The target was a bacterial 8-amino-7-oxononanoate synthase, an enzyme of biotin synthesis, and the chain used may represent just one domain of it. The site was a largely helical surface bordered by loops, with nonpolar patches lying among polar and charged side chains.

Target sequence: MLAAAEYMATGLARQGYQAEYHGTAIVPVILGNPTVAHAGYLRLMRSGVYVNPVAPPAVPEERSGFRTSYLADHRQSDLDRALHVFAGLAEDLTPQGAAL

The starting design was a 91-residue minibinder: SNPLKNQLRRAFKTLDFNSEEKKEFFRAAIADARMKLDTKPLEAKTVASTGLELVQEQIKEDPDNKEEYEELAKELKEILKEQRRRHGDNQ

This is the structural model for those sequences.
């Protein structure tokens, strides 16, 4: 559970995401705009990666993005598949050479 | 150029949405722009006008969903009208 969350936060950060590991099973991923966050959520859902989109009023608008959760029975292959999908999303959301 | 407009257009164009996902994108843009009307009126204008441009493109490209896209376009136009009414020529 916590090992999977730390693994994912590290992998997401390497992809350029603002991913926050706070020692729990929940890793927030910050995108900054509610419409872009919803777009990312739609792409992840279609690819079988289930996250909770967050936006105002639940968070300030600049913290719009996803809450990602990692259960104890996730296999390593499931985590690596999720990272692959996130990598594609990062590429599509940013121009070459830009950070998220 | 406008960074927010570019970000919104890039998200819509690169994520290869199906028609249902496109409608959800426009609904998210409507909610985003409405939330910003009083606090960030120039951003509200940018979100709503960019959404309107994109949905008007979809009316041409996806006529099978024309009626629903026209309703979404109407909502975006209403946001822009309300933004002008609340903030006048000063915004």
């Amino acid at each position: 559970m916590l090992a999977a969350a730390e693994y994912m936060a590290t992998g997401l950060a390497r992809q350029g995401y603002q991913a926050e590991y706070h020692g729990t099973a929940i890793v927030p991923v910050i995108l900054g705009n509610p419409t872009v966050a919803h777009a990312g959520y739609l792409r992840l859902m279609r690819s079988g990666v289930y996250v909770n989109p967050v936006a105002p009023p639940a968070v300030p608008e600049e913290r719009s993005g996803f809450r990602t959760s990692y259960l104890a029975d996730h296999r390593q292959s499931d985590l690596d598949r999720a990272l692959h999908v996130f990598a594609g999303l990062a590429e599509d959301l940013t121009p070459q050479g830009a950070a998220l | 150029s406008n960074p927010l407009k570019n970000q919104l257009r890039r998200a819509f164009k690169t994520l290869d949405f199906n028609s249902e996902e496109k409608k959800e994108f426009f609904r998210a843009a409507i909610a985003d722009a409405r939330m910003k009307l009083d606090t960030k009126p120039l951003e509200a204008k940018t979100v709503a006008s960019t959404g309107l441009e994109l949905v008007q493109e979809q009316i041409k490209e996806d006529p099978d969903n024309k009626e629903e896209y026209e309703e979404l376009a109407k909502e975006l136009k209403e946001i822009l009208k309300e933004q002008r009414r609340r903030h006048g020529d000063n915004q």

On the target, the site took in the helix running from P34 to R46, a second helical stretch around D92, and loop residues such as N33, P56, E61 and P95. The binder met it mainly with its first two helices and the loop between them. All structures and binding effects described here came from computer predictions of the complex, and none was measured. Each mutant was compared with the best design up to that point, called the parent sequence.

The first mutant carried D32E, in the binder's second helix, where aspartate hydrogen-bonded to target N33 and T35, rested against P34 and lay near the like charge of E61. Per the model, D32E probably enhanced recognition of the target, and this mutant became the parent sequence. Glutamate kept the hydrogen bonds and the proline contact, while binder A28 now touched target T35 and hydrogen-bonded to it through its backbone. The extra methylene may have let the carboxylate reach its partners while the helix settled more favorably.

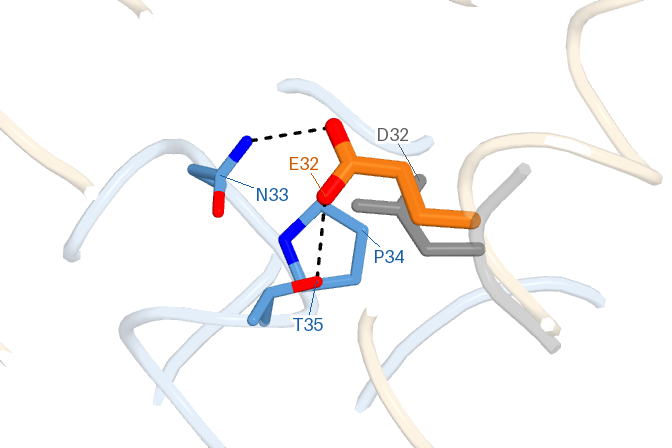
D32E is shown with target N33, P34 and T35, with the old side chain in gray, the new one in orange and target residues in blue. Dashes in these pictures mark polar contacts in a single prediction; the discussion ignores those that don't recur across predictions.

N18T changed a residue in the loop after the binder's first helix that only grazed target R46. Predicted binding after N18T remained comparable, and the substitution was not kept. Threonine was just as marginal a partner for the arginine. A hydrogen bond from binder E24 to target H38 disappeared, apparently at little cost.

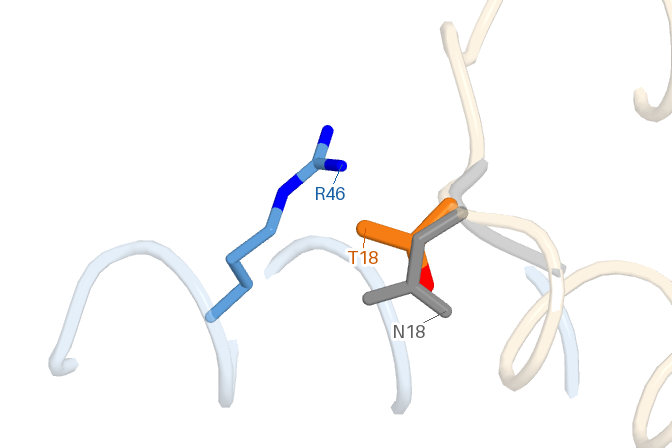
N18T is shown beside target R46.

F25Y added a hydroxyl to a second-helix ring that lay against target T35 and A39. Introducing it was predicted to leave binding intact, and the parent sequence kept phenylalanine. Tyrosine covered the same residues, while packing against target E61 passed from binder K40 to K36. The ring common to both side chains probably supplied the useful contact.

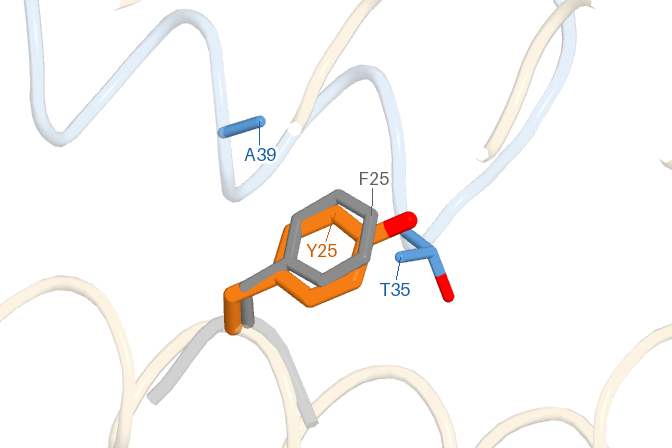
F25Y is shown with target T35 and A39.

T14G removed a first-helix side chain where threonine had leaned on target D92 and hydrogen-bonded to its backbone. What T14G did in the model, basically, was leave binding as it was, so it was not carried forward. Glycine made only glancing contact with target R43 and D92, suggesting that the threonine's interactions were dispensable. A hydrogen bond can be worth little when water offers both partners an alternative.

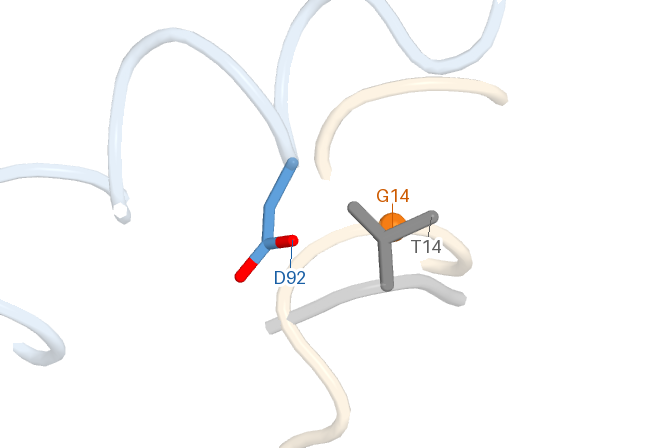
T14G is shown beside target D92.

R10H replaced a first-helix arginine that hydrogen-bonded to the backbone of target E91, D92 and T94 and lay along L93, T94 and P95. According to the model, R10H probably left recognition intact, and the parent sequence stood. Histidine preserved the packing but hydrogen-bonded only to the backbone of target D92. Covering this stretch may have mattered more than satisfying all its backbone groups.

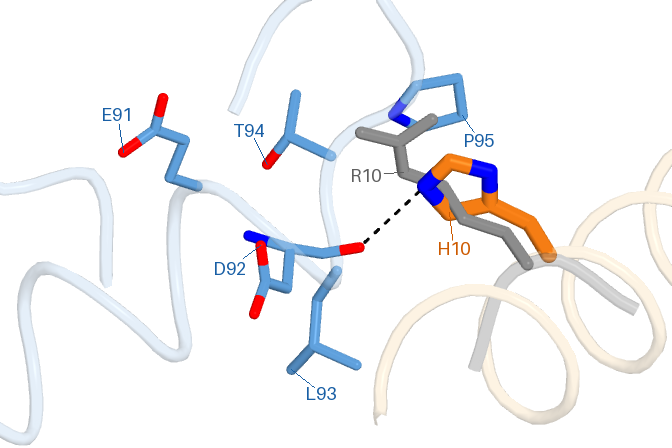
R10H is shown with target E91, D92, L93, T94 and P95.

M35L exchanged a second-helix methionine, which touched target P56, for a branched residue of similar size. Computed binding after M35L remained comparable, and methionine stayed. Leucine met the same proline, whose nonpolar ring seemed to accept either hydrophobic partner.

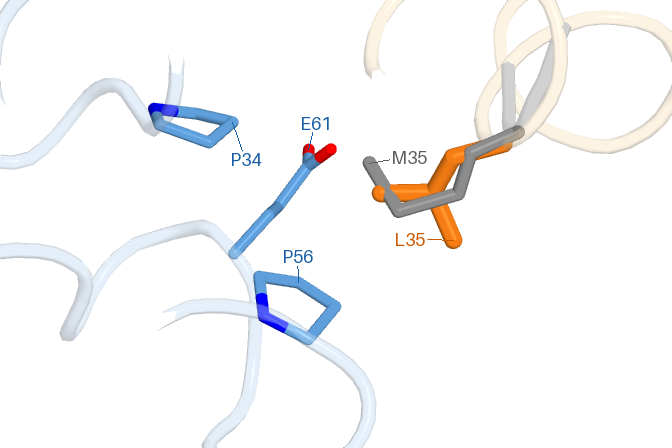
M35L is shown with target P34, P56 and E61.

Q7Y put an aromatic residue in the first helix, where glutamine rested on target V36. Introducing Q7Y was expected to preserve binding at about the same level, and it was not adopted. Tyrosine kept that contact, reached target N33 and hydrogen-bonded to the backbone of target L31, while binder A11 also came against target V36. The added contacts brought no evident benefit, perhaps because burying polar groups offset them.

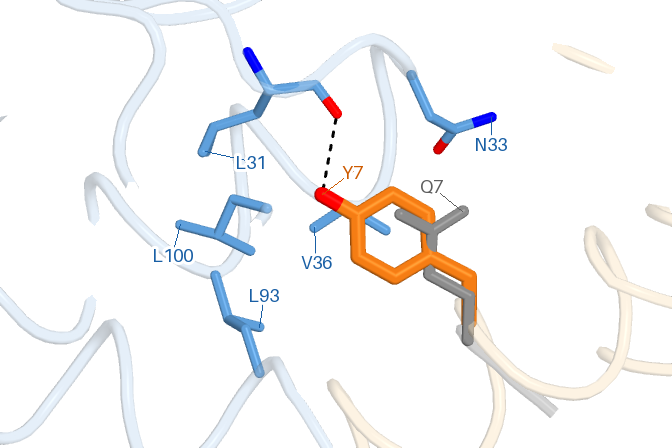
Q7Y is shown with nearby target residues, including L31, N33 and V36.

E32Y replaced the second-helix glutamate that hydrogen-bonded to target N33 and T35 and sat against P34. What E32Y did, basically, was reduce predicted binding sharply, so glutamate was retained. The model could not place this mutant on the target with confidence, leaving no new contacts to interpret. One plausible reading was that a bulky, neutral ring could not stand in for a carboxylate at the start of a target helix, a setting that often suits negative charge.

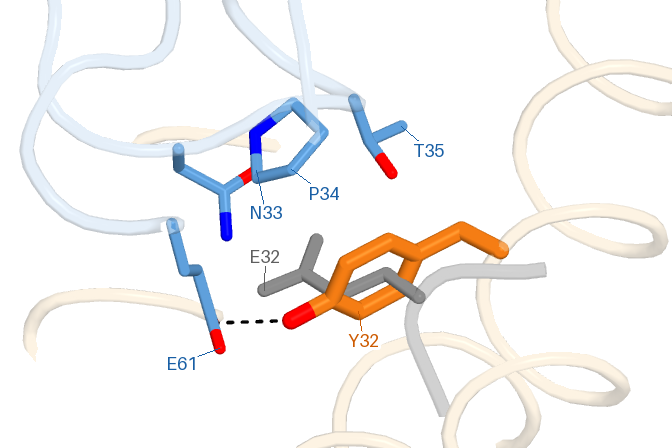
E32Y is shown with target N33, P34, T35 and E61.

H87Y lay in the binder's fourth helix, where histidine had no consistent contact with the target. Per the model, the substitution probably left recognition unchanged, and it was set aside. Tyrosine found no lasting partner either, as would be expected of a position outside the interface.

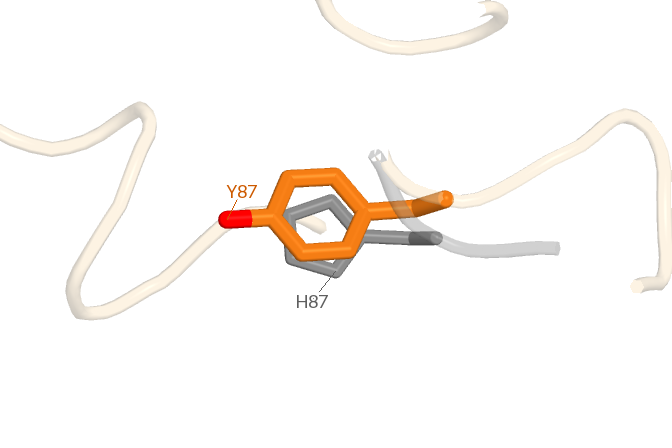
H87Y is shown on the binder, with no target residue close enough to be drawn.

D16G removed an acidic side chain from the loop between the first two helices, at a residue whose backbone hydrogen-bonded to target R46. Predicted binding after D16G improved, and the parent sequence now carried both D32E and D16G. Glycine kept the backbone bond, and binder L15 lost its contact with target D92, so the contacts did not explain the gain. Glycine can adopt backbone angles that strain other residues, and it may have eased the loop's fit against the arginine.

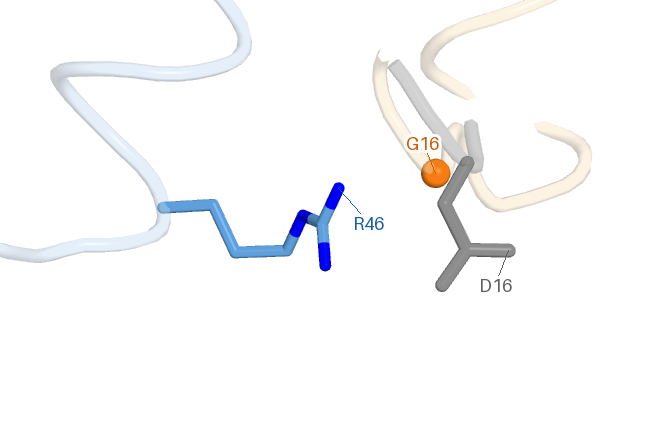
D16G is shown beside target R46.

E24G removed an acidic side chain from the second helix, where it lay against target L42. Introducing E24G was predicted to lower binding, and the parent sequence was kept. Glycine lost the leucine contact and only brushed target H38. Glutamate's methylenes had probably provided useful nonpolar cover, and glycine's flexibility, often welcome in a loop, may also have weakened the helix.

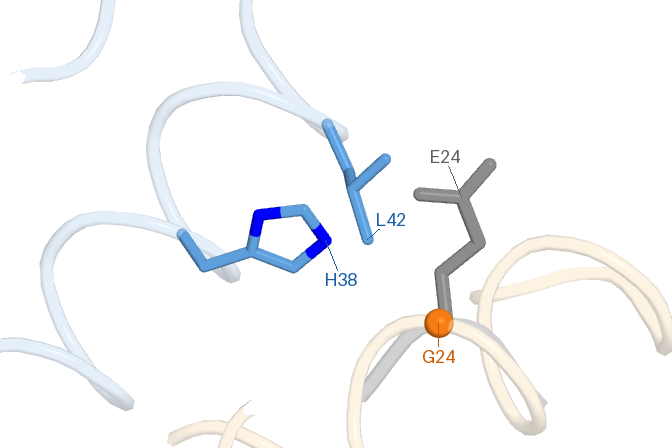
E24G is shown with target H38 and L42.

T14R placed a positive charge where the first-helix threonine touched target D92 and hydrogen-bonded to its backbone. In essence, T14R left modelled binding as it was, and threonine stayed. Arginine still lay against the aspartate and traded the backbone bond for a salt bridge, while binder R10 gained a hydrogen bond to the backbone of target E91. The cost of desolvating and ordering a long, charged side chain may have cancelled the attraction.

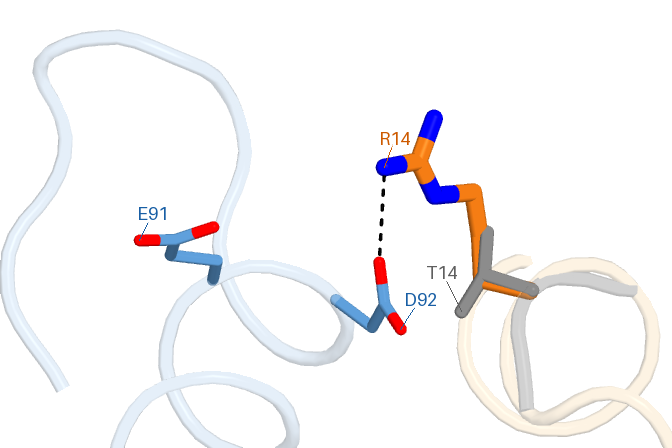
T14R is shown with target E91 and D92.

A11S added a hydroxyl to a first-helix alanine that was just within reach of target A39 and L93. The model indicated that A11S probably left recognition intact, and it was not taken up. Serine made contact with target V36. There seemed to be room for this small addition, but no particular reward for it.

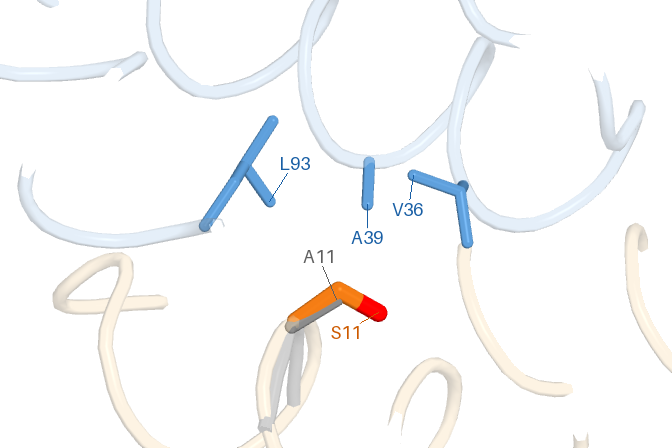
A11S is shown with target V36, A39 and L93.

E32D restored the original aspartate, this time alongside binder G16. In this parent sequence, glutamate hydrogen-bonded to target N33 and T35, touched P34 and lay near the negative charge of E61. Computed binding after E32D deteriorated greatly, so glutamate remained. Aspartate kept the hydrogen bonds and the proline contact and was no longer close to target E61, but binder A28 lost both its packing and its backbone hydrogen bond with target T35. This mirrored the first mutant, supporting the idea that side-chain length governed how the neighboring helical turn sat on the target. It also argued against relief of charge repulsion as the source of the earlier gain.

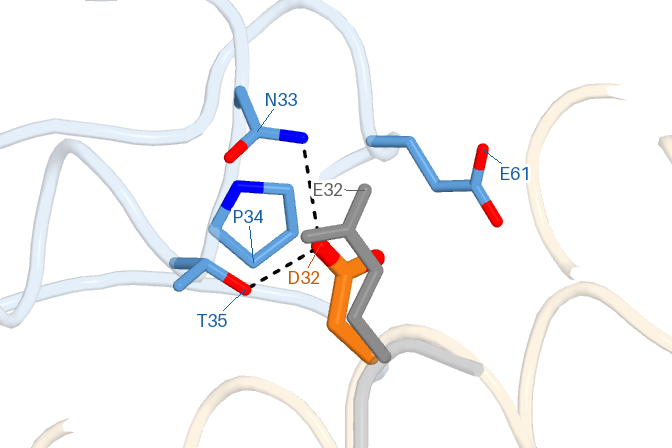
E32D is shown with target N33, P34, T35 and E61.

A11Q put a longer polar side chain in place of the first-helix alanine that skimmed target A39 and L93. Introducing A11Q was predicted to lower binding substantially, and it was discarded. Glutamine pressed against target V36 and L93, binder L15 regained target D92, and binder E32 gained a hydrogen bond to the backbone of target T35. However, binder R10 lost its packing against target L93 and T94, and binder T14 lost its bond to the backbone of target D92. The larger residue may have wedged the first helix out of position.

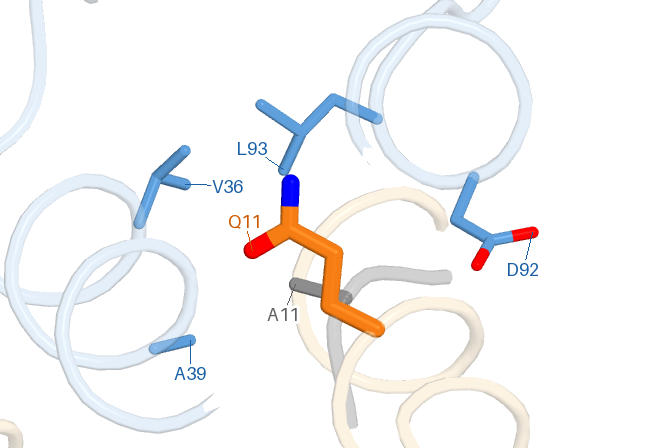
A11Q is shown with target V36, A39, D92 and L93.

A11L gave the same position, with its slight contacts to target A39 and L93, a larger hydrophobic side chain. What A11L did, basically, was reduce predicted binding by a wide margin, and alanine was retained. Leucine touched target V36, A39, D92 and L93, and binder E32 again bonded to the backbone of target T35, but binder R10 and T14 suffered the same losses as with glutamine. Since serine was tolerated while both larger residues were not, size was a likelier cause than polarity. The lost threonine bond was probably a symptom of crowding, as T14G had removed it without a clear penalty.

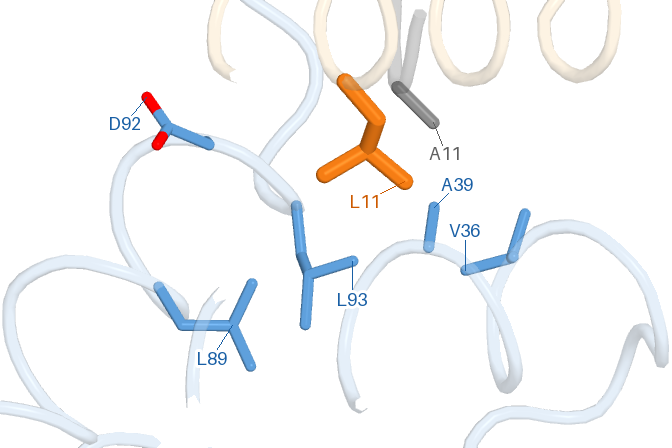
A11L is shown with target V36, A39, L89, D92 and L93.

Q7R introduced a positive charge at the first-helix glutamine that contacted target V36. Per the model, Q7R probably left recognition much the same, and glutamine stayed. Like tyrosine before it, arginine kept the valine contact and hydrogen-bonded to the backbone of target L31. Very different side chains had now made that bond without a clear gain, suggesting that it was worth little.

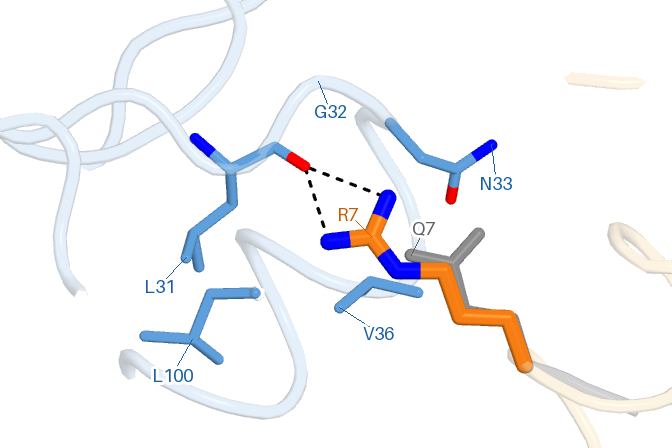
Q7R is shown with nearby target residues, including L31, N33 and V36.

R10I substituted a nonpolar residue for the first-helix arginine, which in this parent sequence hydrogen-bonded to the backbone of target D92 and T94 and covered L93, T94 and P95. Predicted binding after R10I remained comparable, and the parent sequence was unchanged. Isoleucine gave up the hydrogen bonds but still rested on target L93 and P95. Together with R10H, this suggested that packing against those residues was sufficient here.

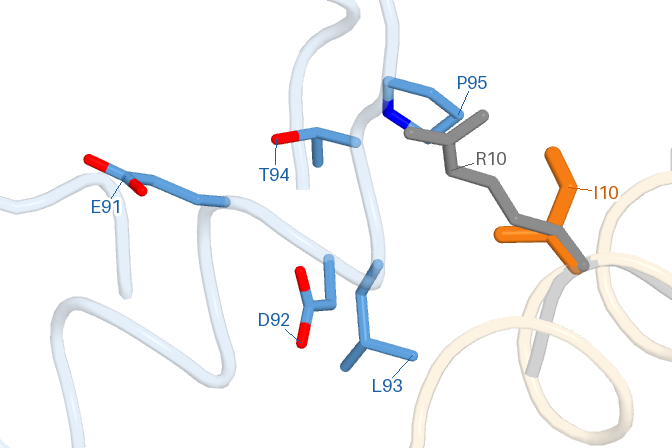
R10I is shown with target E91, D92, L93, T94 and P95.

The best design overall carried D32E and D16G. It was predicted to bind far better than the starting design, and its interface was modelled with confidence.

Final sequence: SNPLKNQLRRAFKTLGFNSEEKKEFFRAAIAEARMKLDTKPLEAKTVASTGLELVQEQIKEDPDNKEEYEELAKELKEILKEQRRRHGDNQ

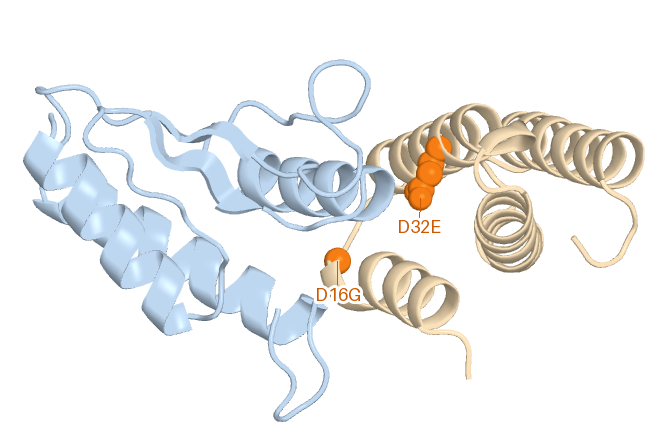
The whole final complex is shown with the target in pale blue, the binder in pale orange and the positions changed by D16G and D32E as orange spheres.

Taken together, the predictions favored a binder whose first two helices sat closely against the target. Their clearest preference was glutamate at binder position 32, which hydrogen-bonded to target N33 and T35 and appeared to let binder A28 meet T35 as well. They also favored a small residue, alanine or serine, at position 11, glycine over aspartate at loop position 16, where the backbone bonded to target R46, and glutamate over glycine at position 24, against target L42. Binder L8, L15, F17 and F25 provided nonpolar contact around target T35, A39 and L42, while salt bridges joined binder E21 to target R46 and binder K36 and K40 to target E61. Of that group only F25 was varied, so the importance of the others rested on the modelled structure alone.

The predictions allowed either aromatic residue tried at binder position 25, methionine or leucine at 35, and varied chemistry at 7, 10 and 14, where extra hydrogen bonds or a salt bridge brought no clear advantage. They disfavored shortening E32 to aspartate or replacing it with tyrosine, putting glycine in the helix at position 24, and filling position 11 with a side chain as large as glutamine or leucine, even when it made new contacts.